# Mutations in a minibinder designed against ribose 1,5-bisphosphate phosphokinase

The target is ribose 1,5-bisphosphate phosphokinase from Pseudomonadota.

Target sequence: MARLIWLTGPSGSGKDSLLNALREAPPDKLVIAHRYITRPADAGGENHVALSEAEFRRREALGLFAISWRAHGLSYALGEEIDHWLARGLNVLVNGSRLHLPIVRQHYGEQLLPLVLQVSPAVLAARLRQRGRES

Starting binder sequence: RRILYIGGEGIVIEDDDDDDDDDVEIPIPVKNLKNSEKAVEAFKKIFGLDESAAKTLLKMFEILKKLNQ

Backbone model:
């Protein structure tokens, strides 16, 4: 069963470096999805598909996104093409957010593979204890 | 409801079954990670992945190991 790999992790966790390395030497049956975002293309950050707010809303109303959401005054989406890729047996990797895991899990169920990028098991355990204290 | 934590030192599973309130570390056996065929089979068994997904996970782990993350 092809998987939607939802890659999350904080700044400085090596996520961008990992994604770049995968793009340069991709595994056989992996596609790295670009997100659709209403942030301008030249605003930096990830290599996304930039849409105007008007075009985003039009595509959303036409049902052309698999999932869409709002965050930080911007609109985000995964294109319906990821469903076709999954159906063809291709794994799909998404630069994702841990905040949106519940919505993605509701939509994809058992196809979802959530990954959290961490440095080490010992650091992971320490970070989990620290996160509990800081919240 | 499993979440995988992945880094250069290994892979840890957070299991949502909170029988005794401890976060359960289910590490991938390190000996299997030294052999790519054994690592792929371990990923298939532990995570319920097909071969292509298991190979992708191994590739991600190998990249993270090189990045010293």
């Amino acid at each position: 069963m092809a998987r939607l790999i939802w890659l999350t992790g904080p700044s400085g966790s090596g996520k961008d470096s990992l994604l770049n390395a995968l793009r340069e030497a991709p595994p056989d049956k992996l596609v790295i999805a670009h997100r659709y975002i209403t942030r301008p293309a030249d605003a930096g950050g990830e290599n996304h598909v930039a849409l105007s707010e008007a075009e985003f809303r039009r595509r959303e109303a036409l049902g052309l996104f698999a999932i869409s959401w709002r965050a930080h005054g911007l609109s985000y989406a995964l294109g319906e093409e990821i469903d076709h890729w999954l159906a063809r047996g291709l794994n799909v990797l998404v630069n994702g957010s841990r905040l949106h895991l519940p919505i993605v899990r509701q939509h994809y169920g058992e196809q979802l593979l959530p990954l959290v990028l961490q440095v080490s098991p010992a650091v992971l355990a320490a970070r989990l204890r620290q996160r509990g204290r800081e919240s | 409801r499993r979440i995988l934590y992945i880094g250069g030192e290994g892979i840890v599973i957070e299991d949502d079954d909170d029988d005794d309130d401890d976060d359960v570390e289910i590490p991938i056996p390190v000996k299997n990670l030294k052999n790519s065929e054994k690592a792929v089979e371990a990923f298939k068994k532990i995570f319920g992945l097909d071969e292509s997904a298991a190979k992708t996970l191994l590739k991600m782990f190998e990249i993270l190991k090189k990045l010293n993350q």

Every structure and effect described here is a computational prediction, and none has been measured.

## The first strand and nearby loops

Trial 1 changes binder D to E at position 16, a mutation predicted to be affinity-neutral. In this loop, D16 has no lasting target contact, whereas the longer E16 forms a salt bridge with target R105. The new charge pair brings no evident benefit, and the starting design remains the baseline.

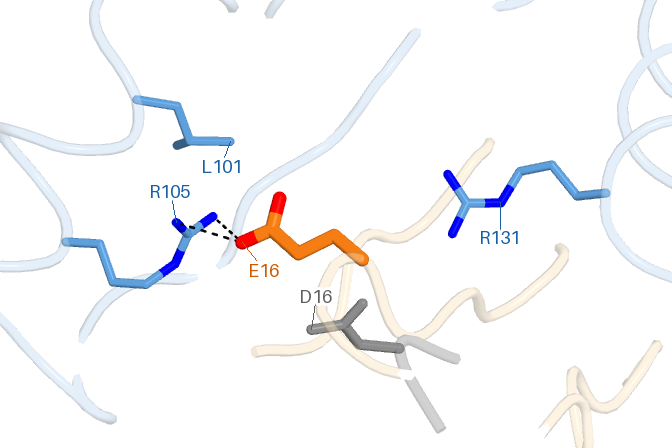
D to E at position 16, with the old side chain in gray, the new one in orange, and target L101, R105 and R131 in blue. The close-ups each come from a single predicted structure, whose polar contacts are dashed; the discussion ignores those that don't recur across predictions.

Trial 2 combines L to E at position 4, G to S at 7 and I to L at 63. Predicted target engagement falls relative to the baseline. In the first strand, binder L4 lies against target L113 and L115 and forms backbone hydrogen bonds with P114 and V116. E4 gives these up for target V116 packing and a hydrogen bond to Q118, and the pose shifts. Binder S7 pairs with the Q118 backbone, while L63 keeps its predecessor's contacts. A charge on this hydrophobic face is a plausible cause, though it is not tested alone.

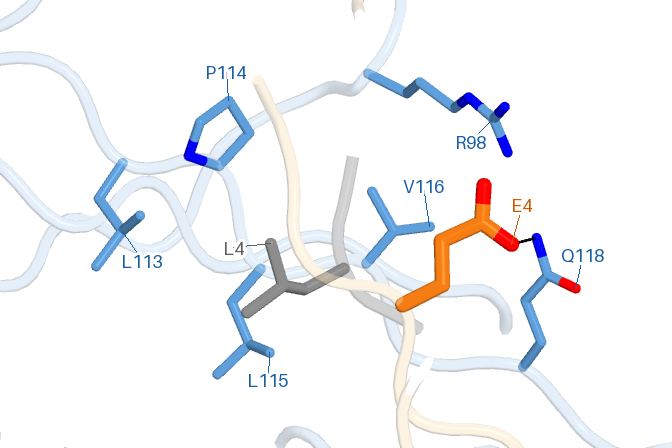
L to E at position 4, beside target L113, P114, L115, V116 and Q118.

If the binder is given I to V at position 3, as in trial 3, it is expected to bind no differently. The smaller strand residue still rests on target P114 and also meets V116, so either branched side chain appears adequate. The baseline is unchanged.

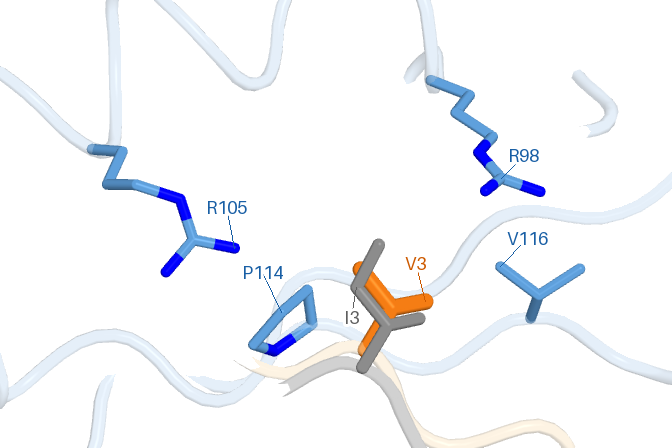
I to V at position 3, beside target P114 and V116.

In trial 4, G to P at position 8 is predicted to enhance affinity. Neither residue makes a sustained target contact, so contacts do not explain the gain. Proline restricts backbone motion and may steady the loop leaving the first strand. This variant becomes the baseline.

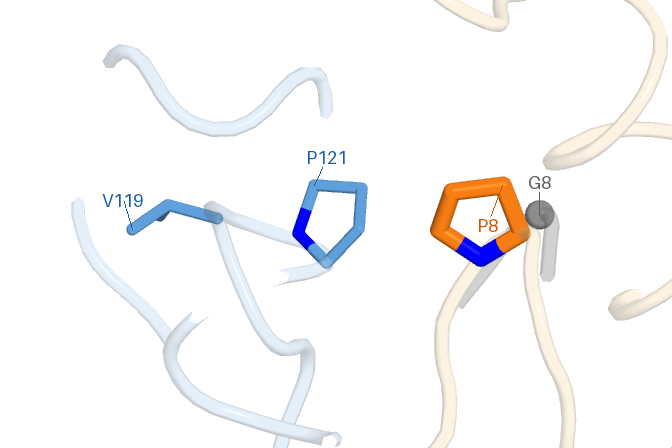
G to P at position 8, near target V119 and P121.

## The third helix and the flanks of the interface

Trial 5 pairs D to W at position 50 with L to A at 64, and modelled engagement is reduced. Binder W50, in the loop before the third helix, trades a hydrogen bond to the target M1 backbone for packing against M1, A2 and G89. On the helix, binder A64 only grazes target L117, which L64 covers. Binder I6 also loses L117, and although new contacts form elsewhere, thinner hydrophobic packing there may contribute. Neither mutation is kept.

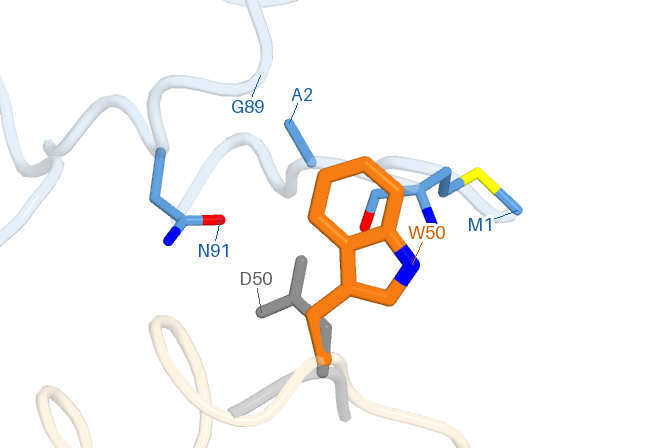
D to W at position 50, beside target M1, A2, G89 and N91.

Given R to Y at position 1 and E to Y at 9 in trial 6, the binder is expected to bind worse. Binder Y1 removes a like-charge encounter with target R105 and adds contact with P114. In the loop after the first strand, Y9 keeps target P121 and adds L124. These changes look favorable and do not account for the loss. The baseline stands.

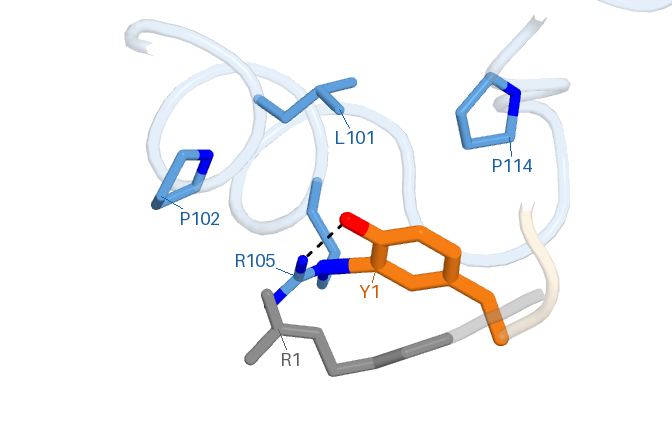
R to Y at position 1, beside target R105 and P114.

Trial 7, V to T at position 12, is computed to be affinity-neutral. Binder V12, in the second strand, sits against target L124 and L128, while the more polar T12 holds neither steadily. This hydrophobic contact appears dispensable, but the baseline retains valine.

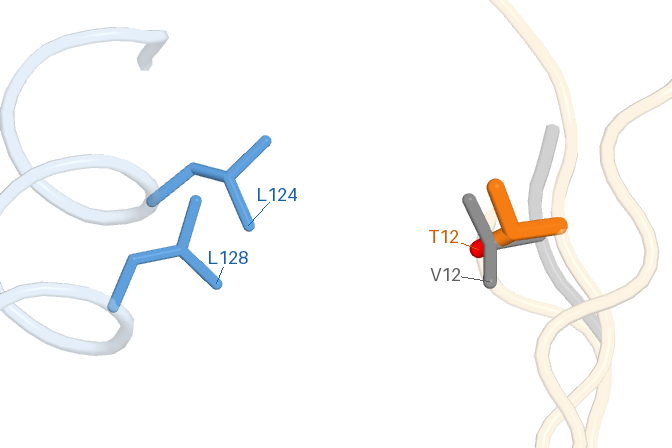
V to T at position 12, beside target L124 and L128.

Trial 8 introduces Y to H at position 5, D to Y at 50 and I to M at 63. Predicted engagement drops below the baseline. Binder H5 keeps target V116 and meets Q118 and L124, but lacks the tyrosine's hydrogen bond to R98 and its contact with R127. Binder Y50 retains the bond to the target M1 backbone, and M63 still covers target L18, A21 and L22. The shorter ring at position 5 may be responsible, although binder E14 gains a salt bridge with R98 and no mutation is isolated.

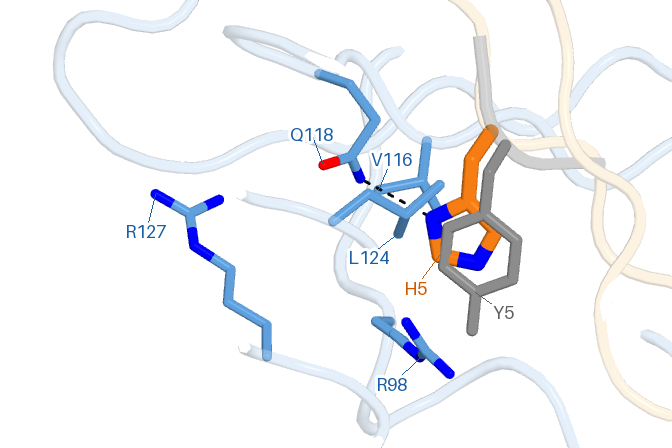
Y to H at position 5, beside target R98, V116, Q118, L124 and R127.

## The strand pairing

With I to L at position 6, P to A at 8 and E to D at 25, the trial 9 binder is expected to bind worse. Binder L6 preserves the backbone bonds to target V116 and Q118 and the contact with L117, but loses L115. The loop residue D25 keeps the salt bridge with target R131, and position 8 still has no steady partner. Reduced packing, removal of the proline favored in trial 4, or both could explain the result. All three mutations are dropped.

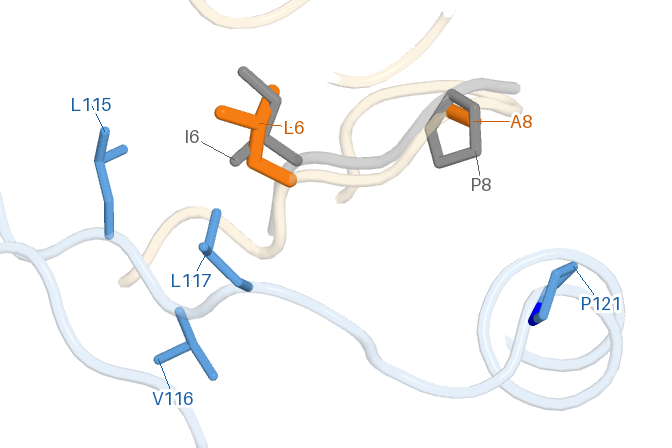
I to L at position 6 and P to A at 8, near target L115, V116, L117 and P121.

In trial 10, L to Y at position 4 with D to E at 23 is predicted to reduce affinity. Binder Y4 maintains the backbone pairing but exchanges target L115 for P114, which binder I3 no longer contacts. In the acidic loop, E23 loses the salt bridge that D23 makes with target R131. The ring may be too bulky for this site, though the lost charge pair could also matter. The baseline stands.

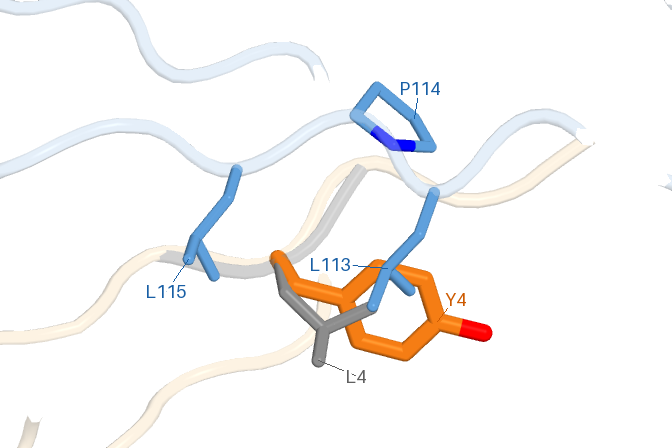
L to Y at position 4, beside target L113, P114 and L115.

Trial 11 combines R to Q at position 1, I to V at 6 and M to Q at 60. Modelled engagement falls far below the baseline, and the complex cannot be positioned reliably enough to assign new contacts. In the baseline, binder R1 lies by target R105, I6 covers L115 and L117, and the helical M60 spans L18, L22 and L115. Shrinking one hydrophobic residue while making its neighbor at the interface polar plausibly undermines their shared patch.

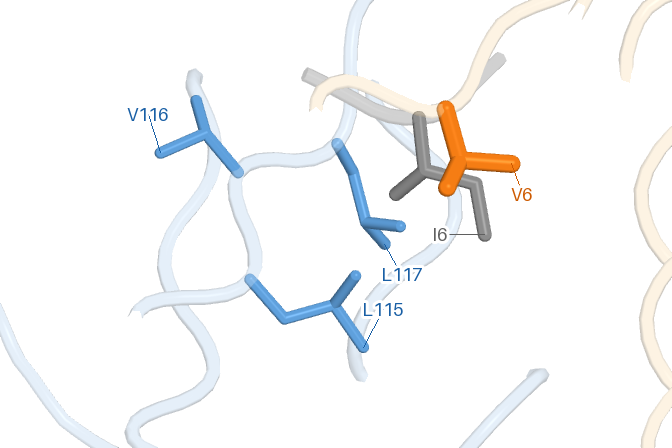
I to V at position 6, with target L115, V116 and L117.

## The second and third strands

If the binder carries I to A at position 13, as in trial 12, its predicted binding is essentially unchanged. This second-strand position has no persistent target contact with either side chain, which is consistent with its tolerance of truncation. The baseline keeps isoleucine.

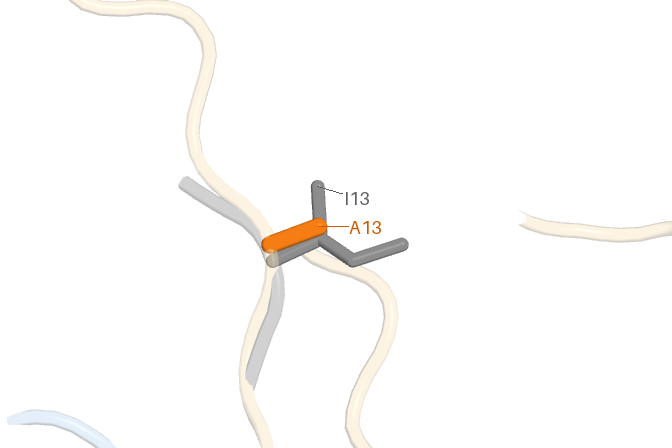
I to A at position 13, with no target residue close enough to be drawn.

Trial 13 makes R to K at position 2, P to Y at 27 and V to A at 30, a combination predicted to enhance affinity. Binder K2, like arginine, only brushes target R105 and P114. In the third strand, Y27 rests on target L128 as proline does, and the first-helix position 30 remains without a steady contact. The contacts do not explain the gain. Tyrosine may suit a strand better than proline, but no single mutation can be credited. All three enter the baseline.

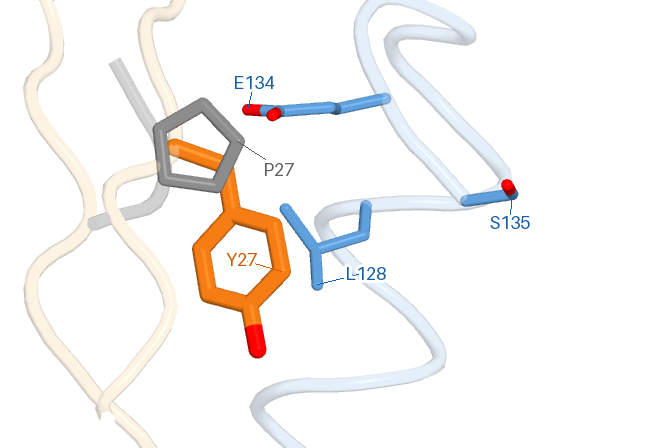
P to Y at position 27, near target L128, E134 and S135.

## The N-terminal strand and the acidic loop

Trial 14 pairs L to V at position 4 with F to L at 47, and predicted engagement improves. Binder V4 keeps the backbone bonds to target P114 and V116 and the contact with L115, while giving up L113. In the second helix, L47 makes the same backbone hydrogen bond to target R3 as phenylalanine. Valine's preference for strands may help, although its effect cannot be separated from that of L47. Both mutations are carried forward.

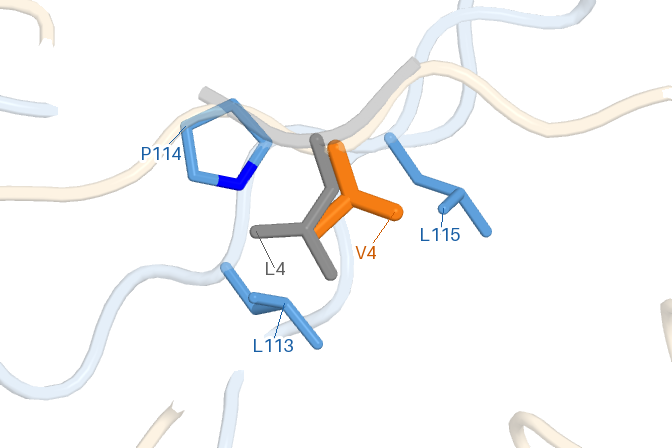
L to V at position 4, beside target L113, P114 and L115.

Given R to G at position 1 and N to E at 32 in trial 15, the binder is expected to bind about as well as the baseline. Binder G1 loses a salt bridge with target E110 but also removes the like charge near R105, and these effects may offset each other. Position 32, in the first helix, has no regular target partner before or after. Neither mutation is adopted.

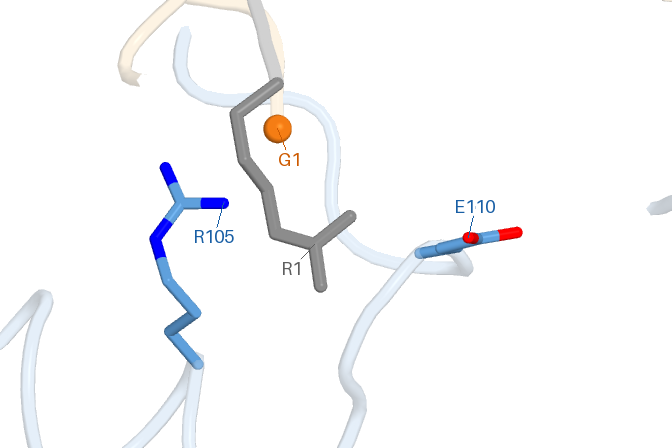
R to G at position 1, near target R105 and E110.

Trial 16 applies D to E at position 16 to the current baseline, where it is predicted to be affinity-neutral. Binder D16 now reaches target R105 itself, so E16 simply preserves that salt bridge. New contacts from binder R1 to target G109 and from K2 to R105 bring no clear benefit, and D16 stays.

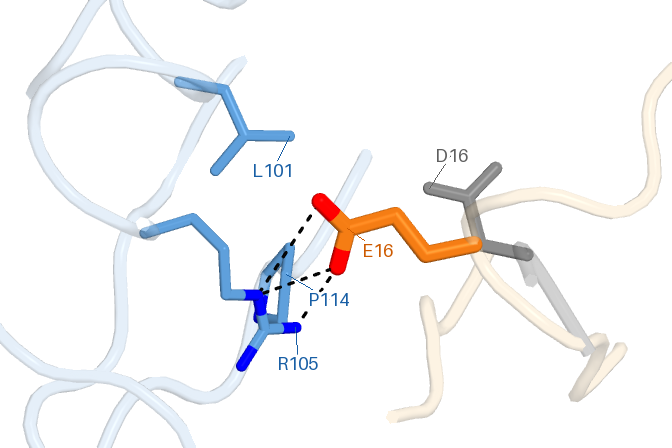
D to E at position 16, beside target L101, R105 and P114.

Trial 17 changes D to E at both positions 16 and 22. Modelled engagement is comparable to the baseline, which is retained. Binder E16 again pairs with target R105, and E22 loses only a glancing contact with G132. Either acidic side chain appears to serve at these loop positions.

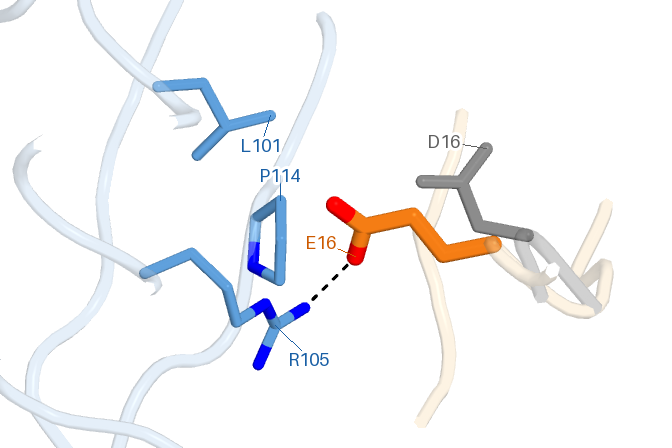
D to E at position 16, near target L101, R105 and P114.

With K to V at position 2, I to H at 6 and E to L at 14, the trial 18 binder is expected to bind far worse. The pose shifts as the first strand slips by two residues: binder V2 takes over the backbone bonds to target P114 and V116 and the contact with L115, while V4 moves to L117. Binder H6 leaves those leucines for V119 and the S13 backbone, still pairing with Q118. Binder L14 loses the salt bridge with target R131. A polar residue at 6 and a hydrophobic one at 2 may together favor the altered register. The baseline stands.

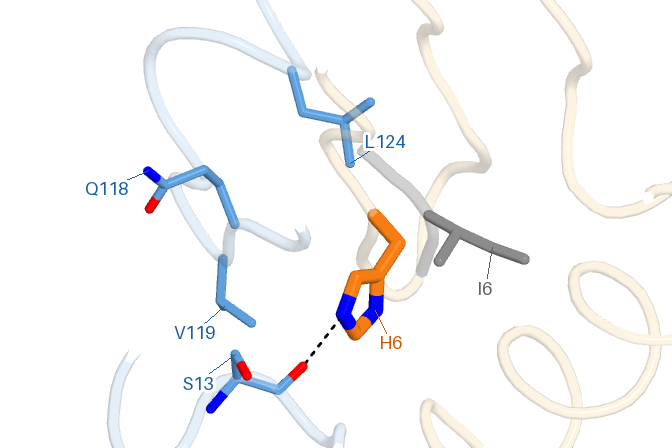
I to H at position 6, with the old binder laid onto the new pose, near target S13, Q118, V119 and L124.

In trial 19, R to G at position 1 alone is computed to be affinity-neutral. Binder G1 loses both the attraction to target E110 and the repulsion from R105. As in trial 15, the terminal arginine seems to contribute little overall, and the baseline is unchanged.

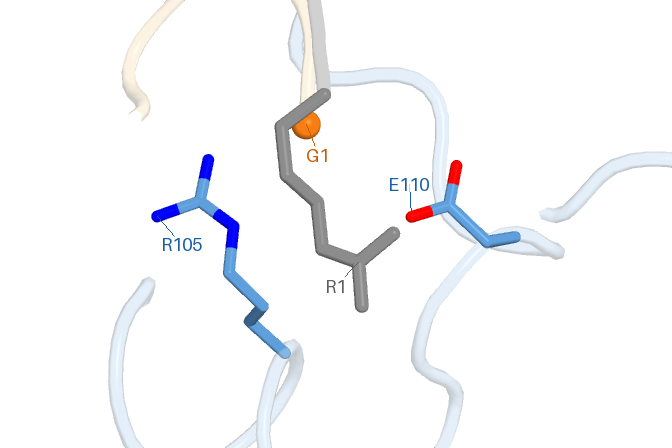
R to G at position 1, beside target R105 and E110.

## The complete interface

The best design is the baseline established in trial 14, which is predicted to bind far better than the starting design and has a confidently modelled interface. It carries R to K at position 2, L to V at 4, G to P at 8, P to Y at 27, V to A at 30 and F to L at 47.

Final binder sequence: RKIVYIGPEGIVIEDDDDDDDDDVEIYIPAKNLKNSEKAVEAFKKILGLDESAAKTLLKMFEILKKLNQ

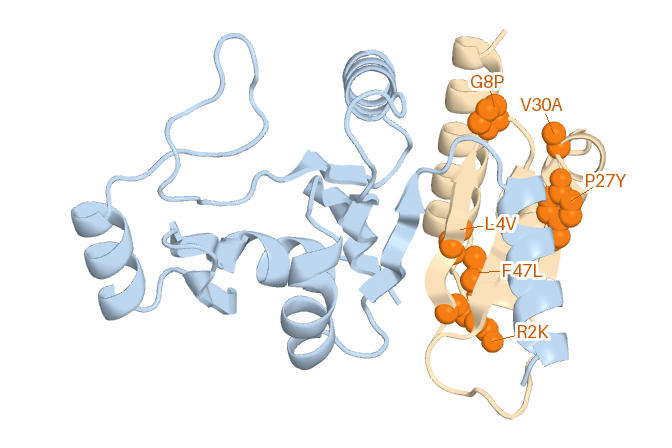
The final complex, with the target in pale blue, the binder in pale orange and side chains that differ from the start as orange spheres.

The predictions favor a binder strand that pairs with the backbone of target P114, V116 and Q118. Compact hydrophobic residues suit it: V4 against target L115, I6 across L115 and L117, and isoleucine or valine at position 3. Binder Y5 adds a hydrogen bond to target R98, and proline at 8 is the only mutation that improves predicted binding when tested alone.

The third helix completes the hydrophobic surface. Binder L57, M60, I63 and L64 together cover target L18, A21, L22, L93, L115 and L117, and the predictions favor keeping them large and nonpolar. Around the edge, acidic binder residues meet target R105 and R131, but adding a salt bridge or an aromatic contact does not by itself ensure a predicted gain. Positions 1, 12, 13 and 16 tolerate the individual mutations tried.

The predictions disfavor variants with a charged or aromatic residue at position 4, a replacement for I6 or Y5, an aromatic residue at 50, a polar residue at 60 or a small one at 64. Each is seen only alongside other mutations, so the individual blame is uncertain. The most consistent guidance is to preserve the strand register and the hydrophobic packing around target L115 and L117.